# Tuning a nanobody against an SH3b domain-containing protein

The target is an SH3b domain-containing protein from Paracoccaceae.

Target sequence: MFRNLLIAATLTLLPAAASASEAWTTGGVNFRSGPSTHYAVITTLPRCAVIDTHEWQDGWVRASWQGRYGWLSGRYVSDSNAHCNAGYRPAASGGHSGYSRGY

Starting nanobody, numbered sequentially along the chain: EVQLVESGGGVVQPGGSLRLSCAASGFDFEDSFISWVRQAPGKGPEWVSSIAGPGGFKLYADSVKGRFTISRDNSKNTLYLQMNSLRPEDTALYYCARDVFPIGGGRFRRGRGHSSQGTLVTVSS

In silico complex, binder last:
């Protein structure tokens, strides 16, 4: 049935799936196969990498990045990209502008 | 020594607003995963909202999304919960806690973190 296929294909690639929370890394952070430091590092994301966040577990967030799924420590994920603008400076501390050692 | 001290509870009518505060000391506040948890009379504790570490990612339970806003002031080591459009179902003891992590359905896993004593919010006509 052409109409139901057209509707299903269009809606299943779905703007609702695009409603996963867009987020940005705050420093270099390991992208892991699971929600703790016990899981293997798949790769390390740079600061200000753009990710889509999905579910949270134990302070970690499952995210997709460049078509790959993995887990990031939530400590190094922001729902704002303000830190990615030229001239940004963290208000109180040295922040997490560098590599997120061990996470 | 780690301390978390909350304030701002009280009695409000349905549709009202209230702002809770949680003053923190003795730990790296900006670096921490800090949550609001509530416990209604006769019920188990329910996760409400969190701010996740230095990135400040904000999380909300579905039951409060759009009505409650979590925020913090790192210069004052203070966590806030702005509660708008309050309902009788929001009546509970509210407390803040470190290392409380949501696992779905209002449930959570508690790490080794500290929690405050709690402040009572009563929403009643």
């Amino acid at each position: 049935m052409f109409r139901n296929l057209l509707i299903a294909a269009t809606l299943t690639l779905l703007p609702a799936a695009a409603s996963a929370s867009e987020a940005w890394t705050t420093g270099g952070v390991n992208f892991r196969s699971g929600p703790s430091t016990h899981y293997a590092v798949i790769t390390t994301l740079p600061r200000c990498a753009v990710i889509d966040t999905h579910e949270w577990q134990d302070g970690w967030v499952r995210a997709s990045w460049q078509g790959r799924y993995g887990w990031l420590s939530g400590r190094y994920v922001s729902d704002s990209n303000a830190h990615c603008n030229a001239g940004y400076r963290p208000a109180a501390s040295g922040g997490h502008s560098g590599y997120s050692r061990g996470y | 020594e780690v301390q978390l001290v909350e304030s701002g509870g009280g009695v409000v009518q349905p549709g009202g607003s209230l702002r809770l505060s949680c003053a923190a000391s003795g730990f790296d506040f900006e670096d921490s995963f800090i949550s609001w948890v509530r416990q209604a009379p006769g019920k188990g504790p329910e996760w409400v909202s969190s701010i996740a570490g230095p990135g400040g990612f904000k999380l909300y339970a579905d039951s409060v999304k759009g009505r409650f806003t979590i925020s913090r002031d790192n210069s004052k080591n203070t966590l806030y919960l702005q509660m708008n459009s309050l309902r009788p179902e929001d009546t509970a003891l509210y407390y803040c806690a470190r290392d409380v992590f949501p696992i779905g359905g209002g449930r959570f896993r508690r790490g080794r973190g500290h929690s405050s004593q709690g402040t009572l919010v009563t929403v009643s006509s």

Nothing here is measured in a lab: every structure and every effect is a computer prediction.

1. What does F33->L/P54->G/I103->L, one replacement in each binding loop, do to the starting design? It is predicted to improve binding and becomes the template, the design that new variants build on. In CDR1, L33 keeps the phenylalanine's contact with target W56 but not with G59. In CDR2, P54 lies against target R75 and H96, whereas glycine only grazes that area. In CDR3, L103 reaches target E55, where isoleucine has no lasting partner. The binder shifts, bringing its E30, D31 and A52 to target R75, Y103 and G74, respectively, and giving up contacts with target H96 and S78. Smaller side chains may let the loops settle better, though no single replacement can take the credit.

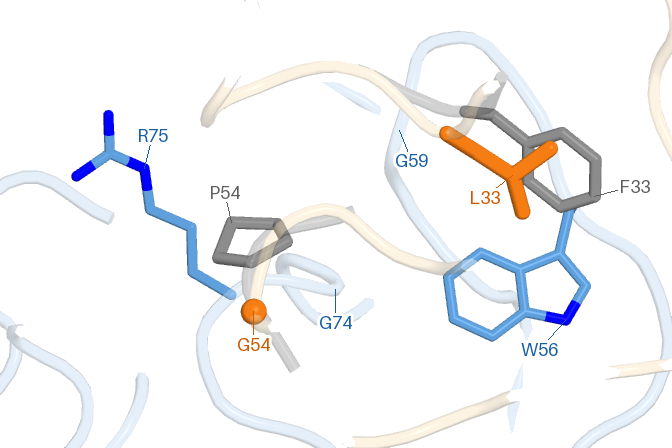
P54->G and F33->L near target W56, G59, G74 and R75, with the old binder laid onto the new pose, old side chains gray, new ones orange and target residues blue. Here and below, any dashes link polar atoms that lie close in one sampled model; some don't hold up in repeat predictions, and the text doesn't count them.

2. How does D31->N/L33->I in CDR1 fare? The predicted effect is strongly negative, and the template stays. In the template, D31 forms a salt bridge with target R75 and a hydrogen bond to target Y103, while L33 rests on target W56. The variant cannot be placed reliably, so any explanation is an inference: asparagine lacks the charge for the bridge, and isoleucine, branching nearer the backbone, may fit the tryptophan less well.

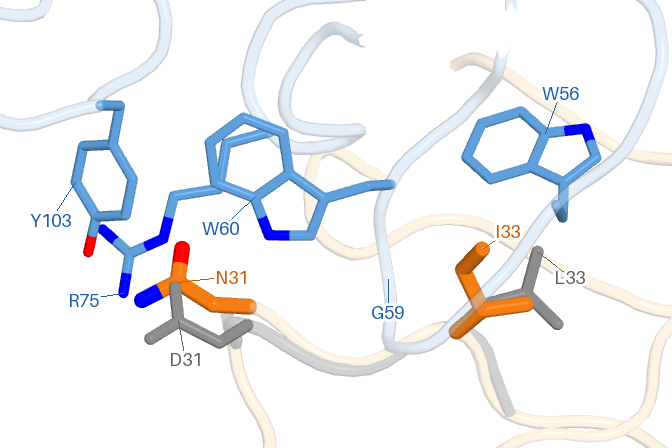
L33->I and D31->N overlaid on the template's pose, near target W56, R75 and Y103.

3. What happens with E30->D/G56->D, which puts aspartates in CDR1 and CDR2? The result is a predicted gain, and both replacements enter the template. Binder D56 keeps the glycine's backbone hydrogen bond with target D79 and adds packing against target S78. The shorter D30 only brushes target R75, which the glutamate leans on. The added S78 contact seems the likelier source of the gain, although the two changes come together.

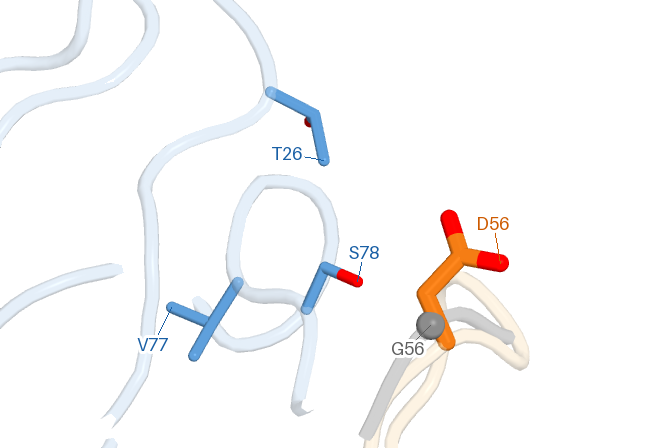
G56->D beside target T26, V77 and S78.

4. Does D31->E/G54->E/L59->N, spanning CDR1 and CDR2, help or hurt? It underperforms badly in silico and is dropped. No dependable bound structure emerges. Glutamate keeps the charge of binder D31, but its extra length may misalign the pairing with target R75. Binder G54 sits just beside target G74 and R75, where a long side chain may not fit. Binder L59 only skims target S21 and W56, so it has less contact to lose.

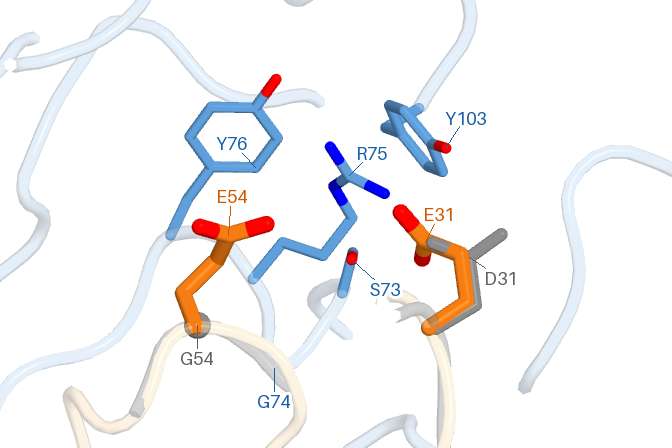
D31->E and G54->E overlaid on the template's pose, near target G74, R75 and Y103.

5. What comes of D56->G/F57->L in CDR2? A large predicted loss follows, leaving the template as it is. The template's F57 lies across target A23, T53, W56, V77 and D79, and its D56 meets target S78. The variant's placement is too uncertain to read, but leucine probably cannot cover that patch as a flat aromatic ring does, and glycine has no side chain to offer the serine.

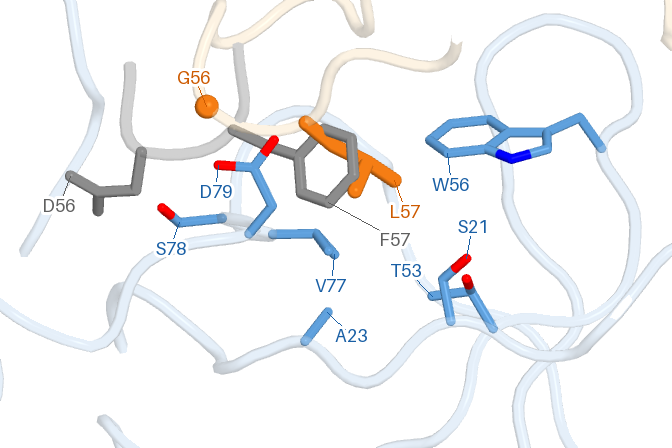
F57->L and D56->G with target A23, T53, W56, V77, S78 and D79.

6. What about R109->Y/R110->N/G111->S, where CDR3 meets the framework? It is predicted to destabilize the complex sharply and is not kept. Binder R109 donates a hydrogen bond to target Q57, which tyrosine does not replace. The other two positions have no consistent target contact before or after. As the binder shifts, its P102 loses a backbone hydrogen bond with target W56 and its F101 leaves target D58. That aspartate gains a salt bridge with binder R112 but also comes close to binder D99, a like charge. Disturbed CDR3 contacts and repulsion may both contribute.

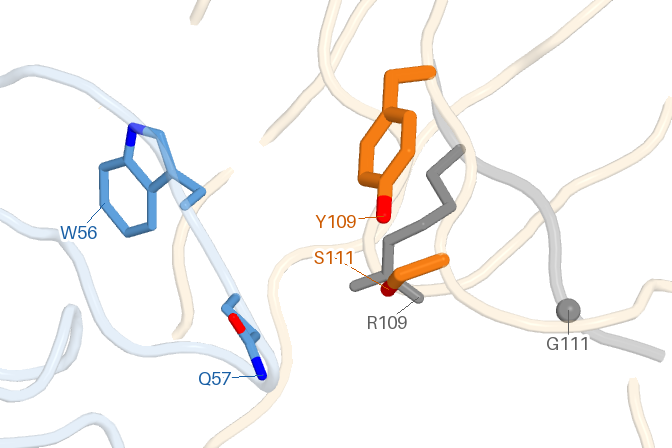
R109->Y and G111->S near target W56 and Q57.

7. How does the design respond to D31->W/G53->E, in CDR1 and CDR2? The pair is predicted to impair binding severely, so the template stands. Tryptophan cannot reproduce the salt bridge from binder D31 to target R75. Binder G53 lightly touches target G74 and R75, and glutamate might crowd them despite the favorable charge nearby. With no trustworthy structure for the variant, both ideas remain tentative.

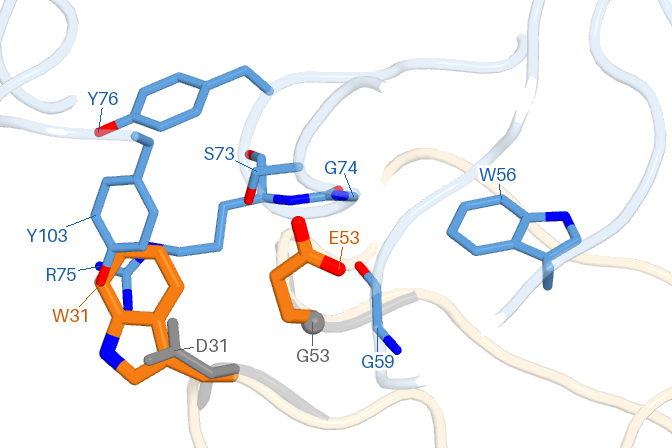
D31->W and G53->E overlaid on the template's pose, near target W56, G74, R75 and Y103.

8. Where does D30->E/L33->F/G54->D lead? Its predicted effect is strongly negative, and it is set aside. The variant restores two starting CDR1 residues, next to target R75 and W56, and finds no convincing position on the target. The CDR2 aspartate might look like a partner for target R75, but glycine's small size and backbone freedom could matter more there. The bulkier F33 is another possible cause.

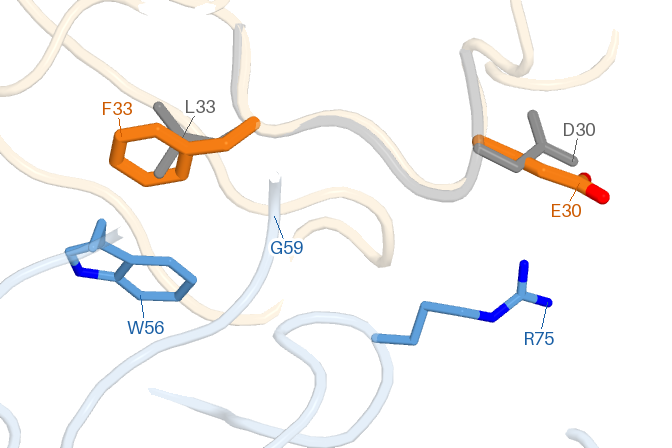
L33->F and D30->E overlaid on the template's pose, with target W56, G59 and R75.

9. What is the effect of D30->E/I34->M in CDR1? The variant outperforms the template in silico and takes its place. The longer E30 lies against target R75, which aspartate hardly reaches. Binder D28 gains a salt bridge to the same arginine, and binder G54 gains a backbone hydrogen bond with target G74. Neither isoleucine nor methionine at binder position 34 holds a target contact, so any contribution from it is presumably indirect, perhaps through loop shape.

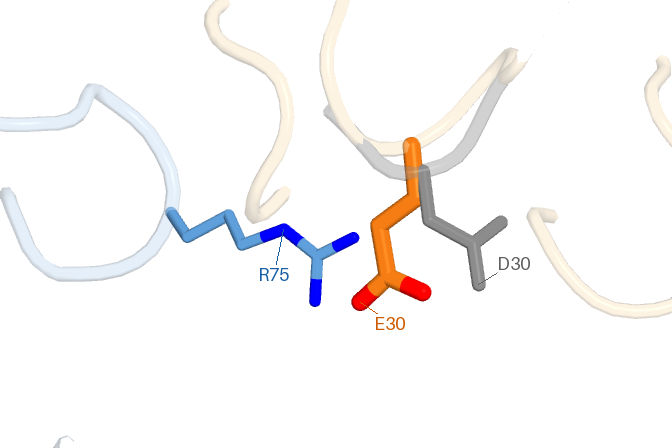
D30->E next to target R75.

10. What if two loop glycines gain side chains, in G53->N/G104->Y? The predicted loss is large, and both glycines stay. In CDR2, N53 turns a faint touch into packing on target G59 and G74, with a hydrogen bond to the G59 backbone. In CDR3, Y104 finds target S19, where glycine has no regular partner. However, the binder moves, its D28 and E30 lose target R75, and its D31 loses the bond to target Y103. The new contacts appear to cost more valuable ones in CDR1.

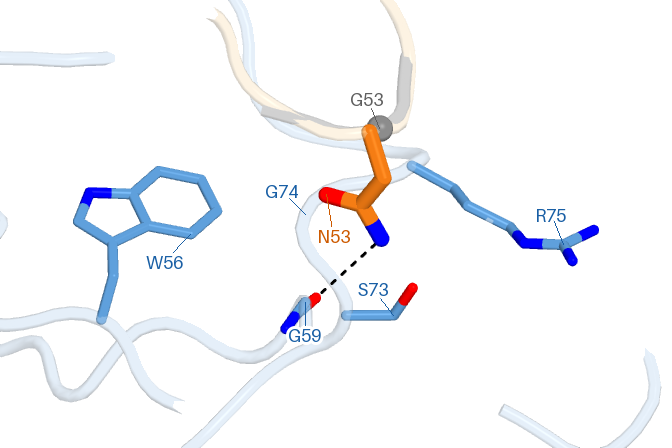
G53->N among target W56, G59, S73, G74 and R75.

11. How does G53->Y/K58->N/L103->H, across CDR2 and CDR3, compare with the template? It underperforms by a wide margin in silico and is discarded. Its bound arrangement is unresolved. Tyrosine may be too big for the space binder G53 occupies beside target G74 and R75, and histidine may not reproduce the fit of binder L103 on target E55. Binder K58 bonds to target D79 through its backbone, which asparagine could in principle still do.

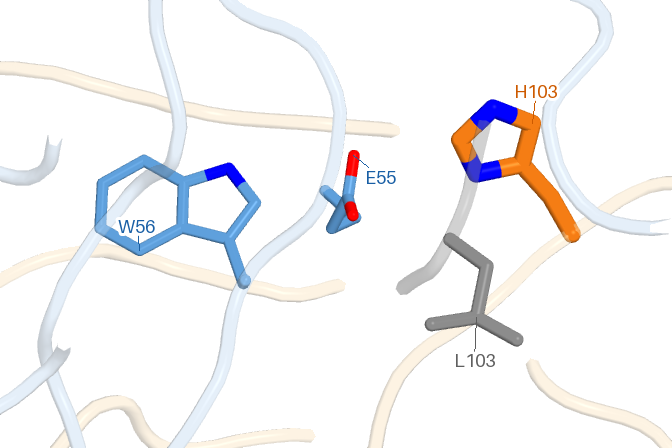
L103->H overlaid on the template's pose, beside target E55 and W56.

12. What follows when L33->F/D56->G restores two starting residues? The pair is predicted to destabilize the complex greatly, and the template holds. Binder F33 still meets target W56, and binder G56 keeps the backbone bond with target D79. Packing on target S78 disappears, while binder E30 gains a hydrogen bond to target H96. The missing packing or a more flexible CDR2 may matter, but these modest contact changes do not explain so large a loss.

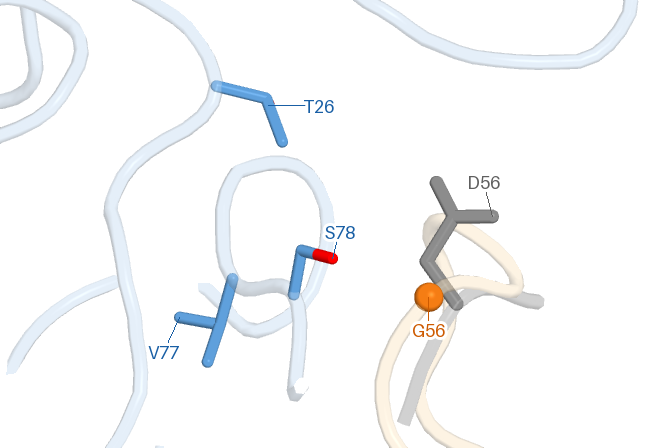
D56->G beside target T26, V77 and S78.

13. Which way does L59->Y/L103->V/R107->G, in CDR2 and CDR3, move the prediction? It brings a large predicted loss and is not carried forward. In the template, L103 sits against target E55, L59 skims target S21 and W56, and R107 grazes target L13, L14 and P15. Valine may be too short, tyrosine too bulky or glycine too flexible, but the variant yields no reliable complex in which to check.

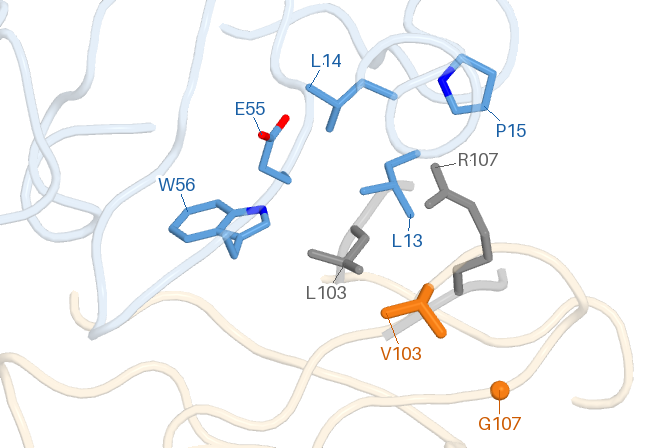
L103->V and R107->G overlaid on the template's pose, with target L13, L14, P15, E55 and W56.

14. How do the larger side chains of E30->Y/L33->W/D56->K fare in CDR1 and CDR2? The predicted effect is negative, and the template is retained. The binder docks in a different way. Its Y30 packs and hydrogen bonds with target S80, replacing the glutamate's contact with target R75. Its W33 stays on target W56 and bonds to the backbone of target G74 and V77, while its K56 holds target D79 but leaves S78. These new bonds belong to another binding mode, so they cannot simply be added to the template's.

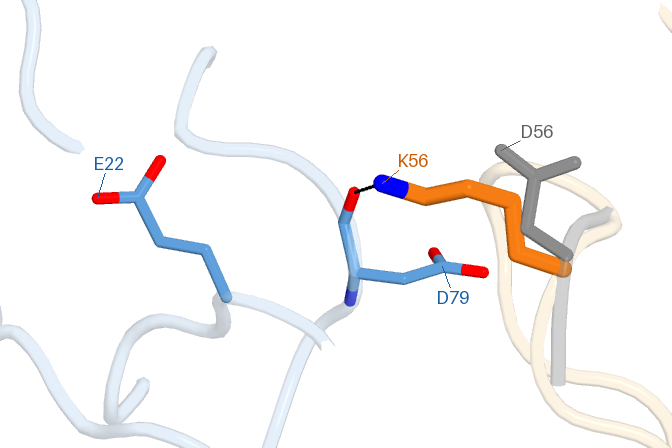
D56->K near target E22 and D79, with the old binder laid onto the new pose.

15. What does E30->D/L33->F/A52->G do? It is predicted to impair binding heavily and is left behind. In the template, L33 in CDR1 and A52 in CDR2 both press on target W56, A52 also meets target G74, and E30 lies on target R75. The variant has no well-defined placement. Removing the alanine's methyl group while enlarging its neighbor may spoil the fit around the tryptophan.

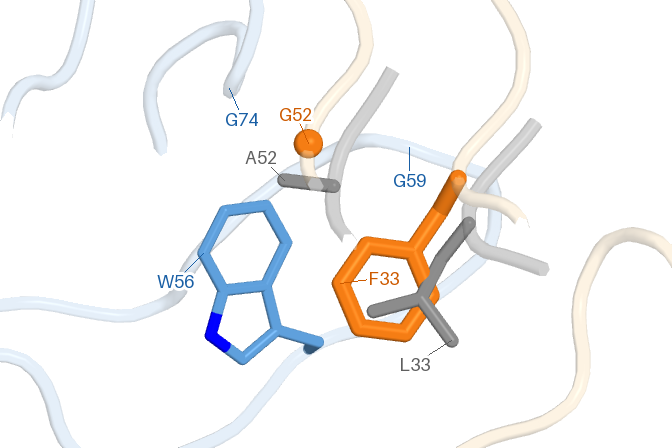
L33->F and A52->G with target W56, G59 and G74.

16. How does E30->D/D56->A, in CDR1 and CDR2, turn out? The predicted effect is about neutral, so the template is unchanged. The pose shifts, and binder D30 keeps only a light touch on target R75. Binder A56 preserves both the packing on target S78 and the backbone bond with target D79. Unless the two effects cancel, this suggests that binder position 56 needs no charge and that position 30 accepts either acid.

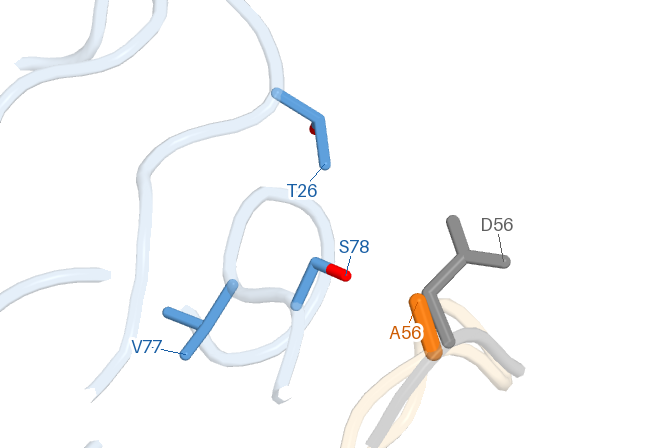
D56->A beside target T26, V77 and S78.

17. What results from D31->T/G54->N, in CDR1 and CDR2? The predicted loss is large, and neither replacement is kept. The variant's position on the target is uncertain. Threonine lacks the charge that binder D31 presents to target R75 and may also miss target Y103. Asparagine could distort the turn that lets binder G54 bond with the backbone of target G74.

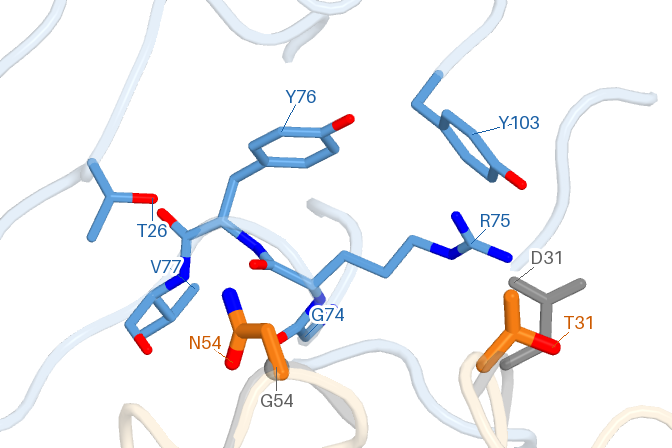
D31->T and G54->N overlaid on the template's pose, near target G74, R75 and Y103.

The best design overall is variant 9, which differs from the start by F33->L/I34->M/P54->G/G56->D/I103->L. It far outperforms the starting nanobody in silico, and its interface is predicted with confidence.

Final sequence: EVQLVESGGGVVQPGGSLRLSCAASGFDFEDSLMSWVRQAPGKGPEWVSSIAGGGDFKLYADSVKGRFTISRDNSKNTLYLQMNSLRPEDTALYYCARDVFPLGGGRFRRGRGHSSQGTLVTVSS

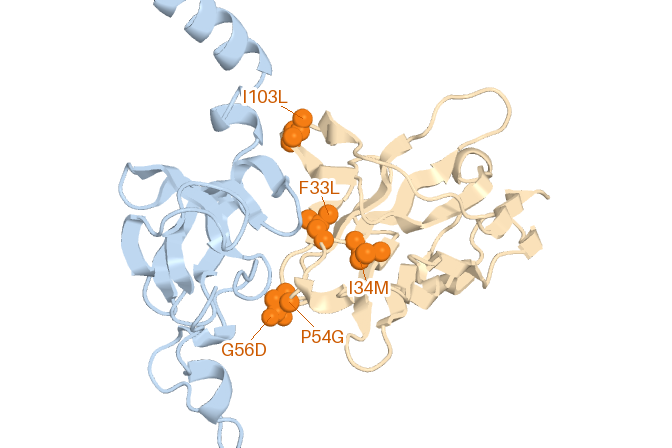
The whole final complex, with the target pale blue, the binder pale orange and the side chains that differ from the start as orange spheres.

What does this target want from a binder? The predictions favor an acidic CDR1 around target R75, with salt bridges from binder D28 and D31 and packing from E30. Around target W56, they favor compact nonpolar side chains at binder L33 and A52, together with the aromatic F57 and F101. Binder P102 bonds to that tryptophan's backbone, while L103 and R109 engage target E55 and Q57. In CDR2, they favor glycines at 53 and 54, backbone hydrogen bonds to target G74 and D79, and a small side chain at 56, aspartate or alanine, against target S78.

The predictions argue against replacing binder D31 or F57, adding side chains at 53 or 54, putting an aromatic ring at 33, or disturbing the base of CDR3. Each warning rests on combined replacements, so individual blame is uncertain. They also disfavor new contacts that pull CDR1 away from target R75.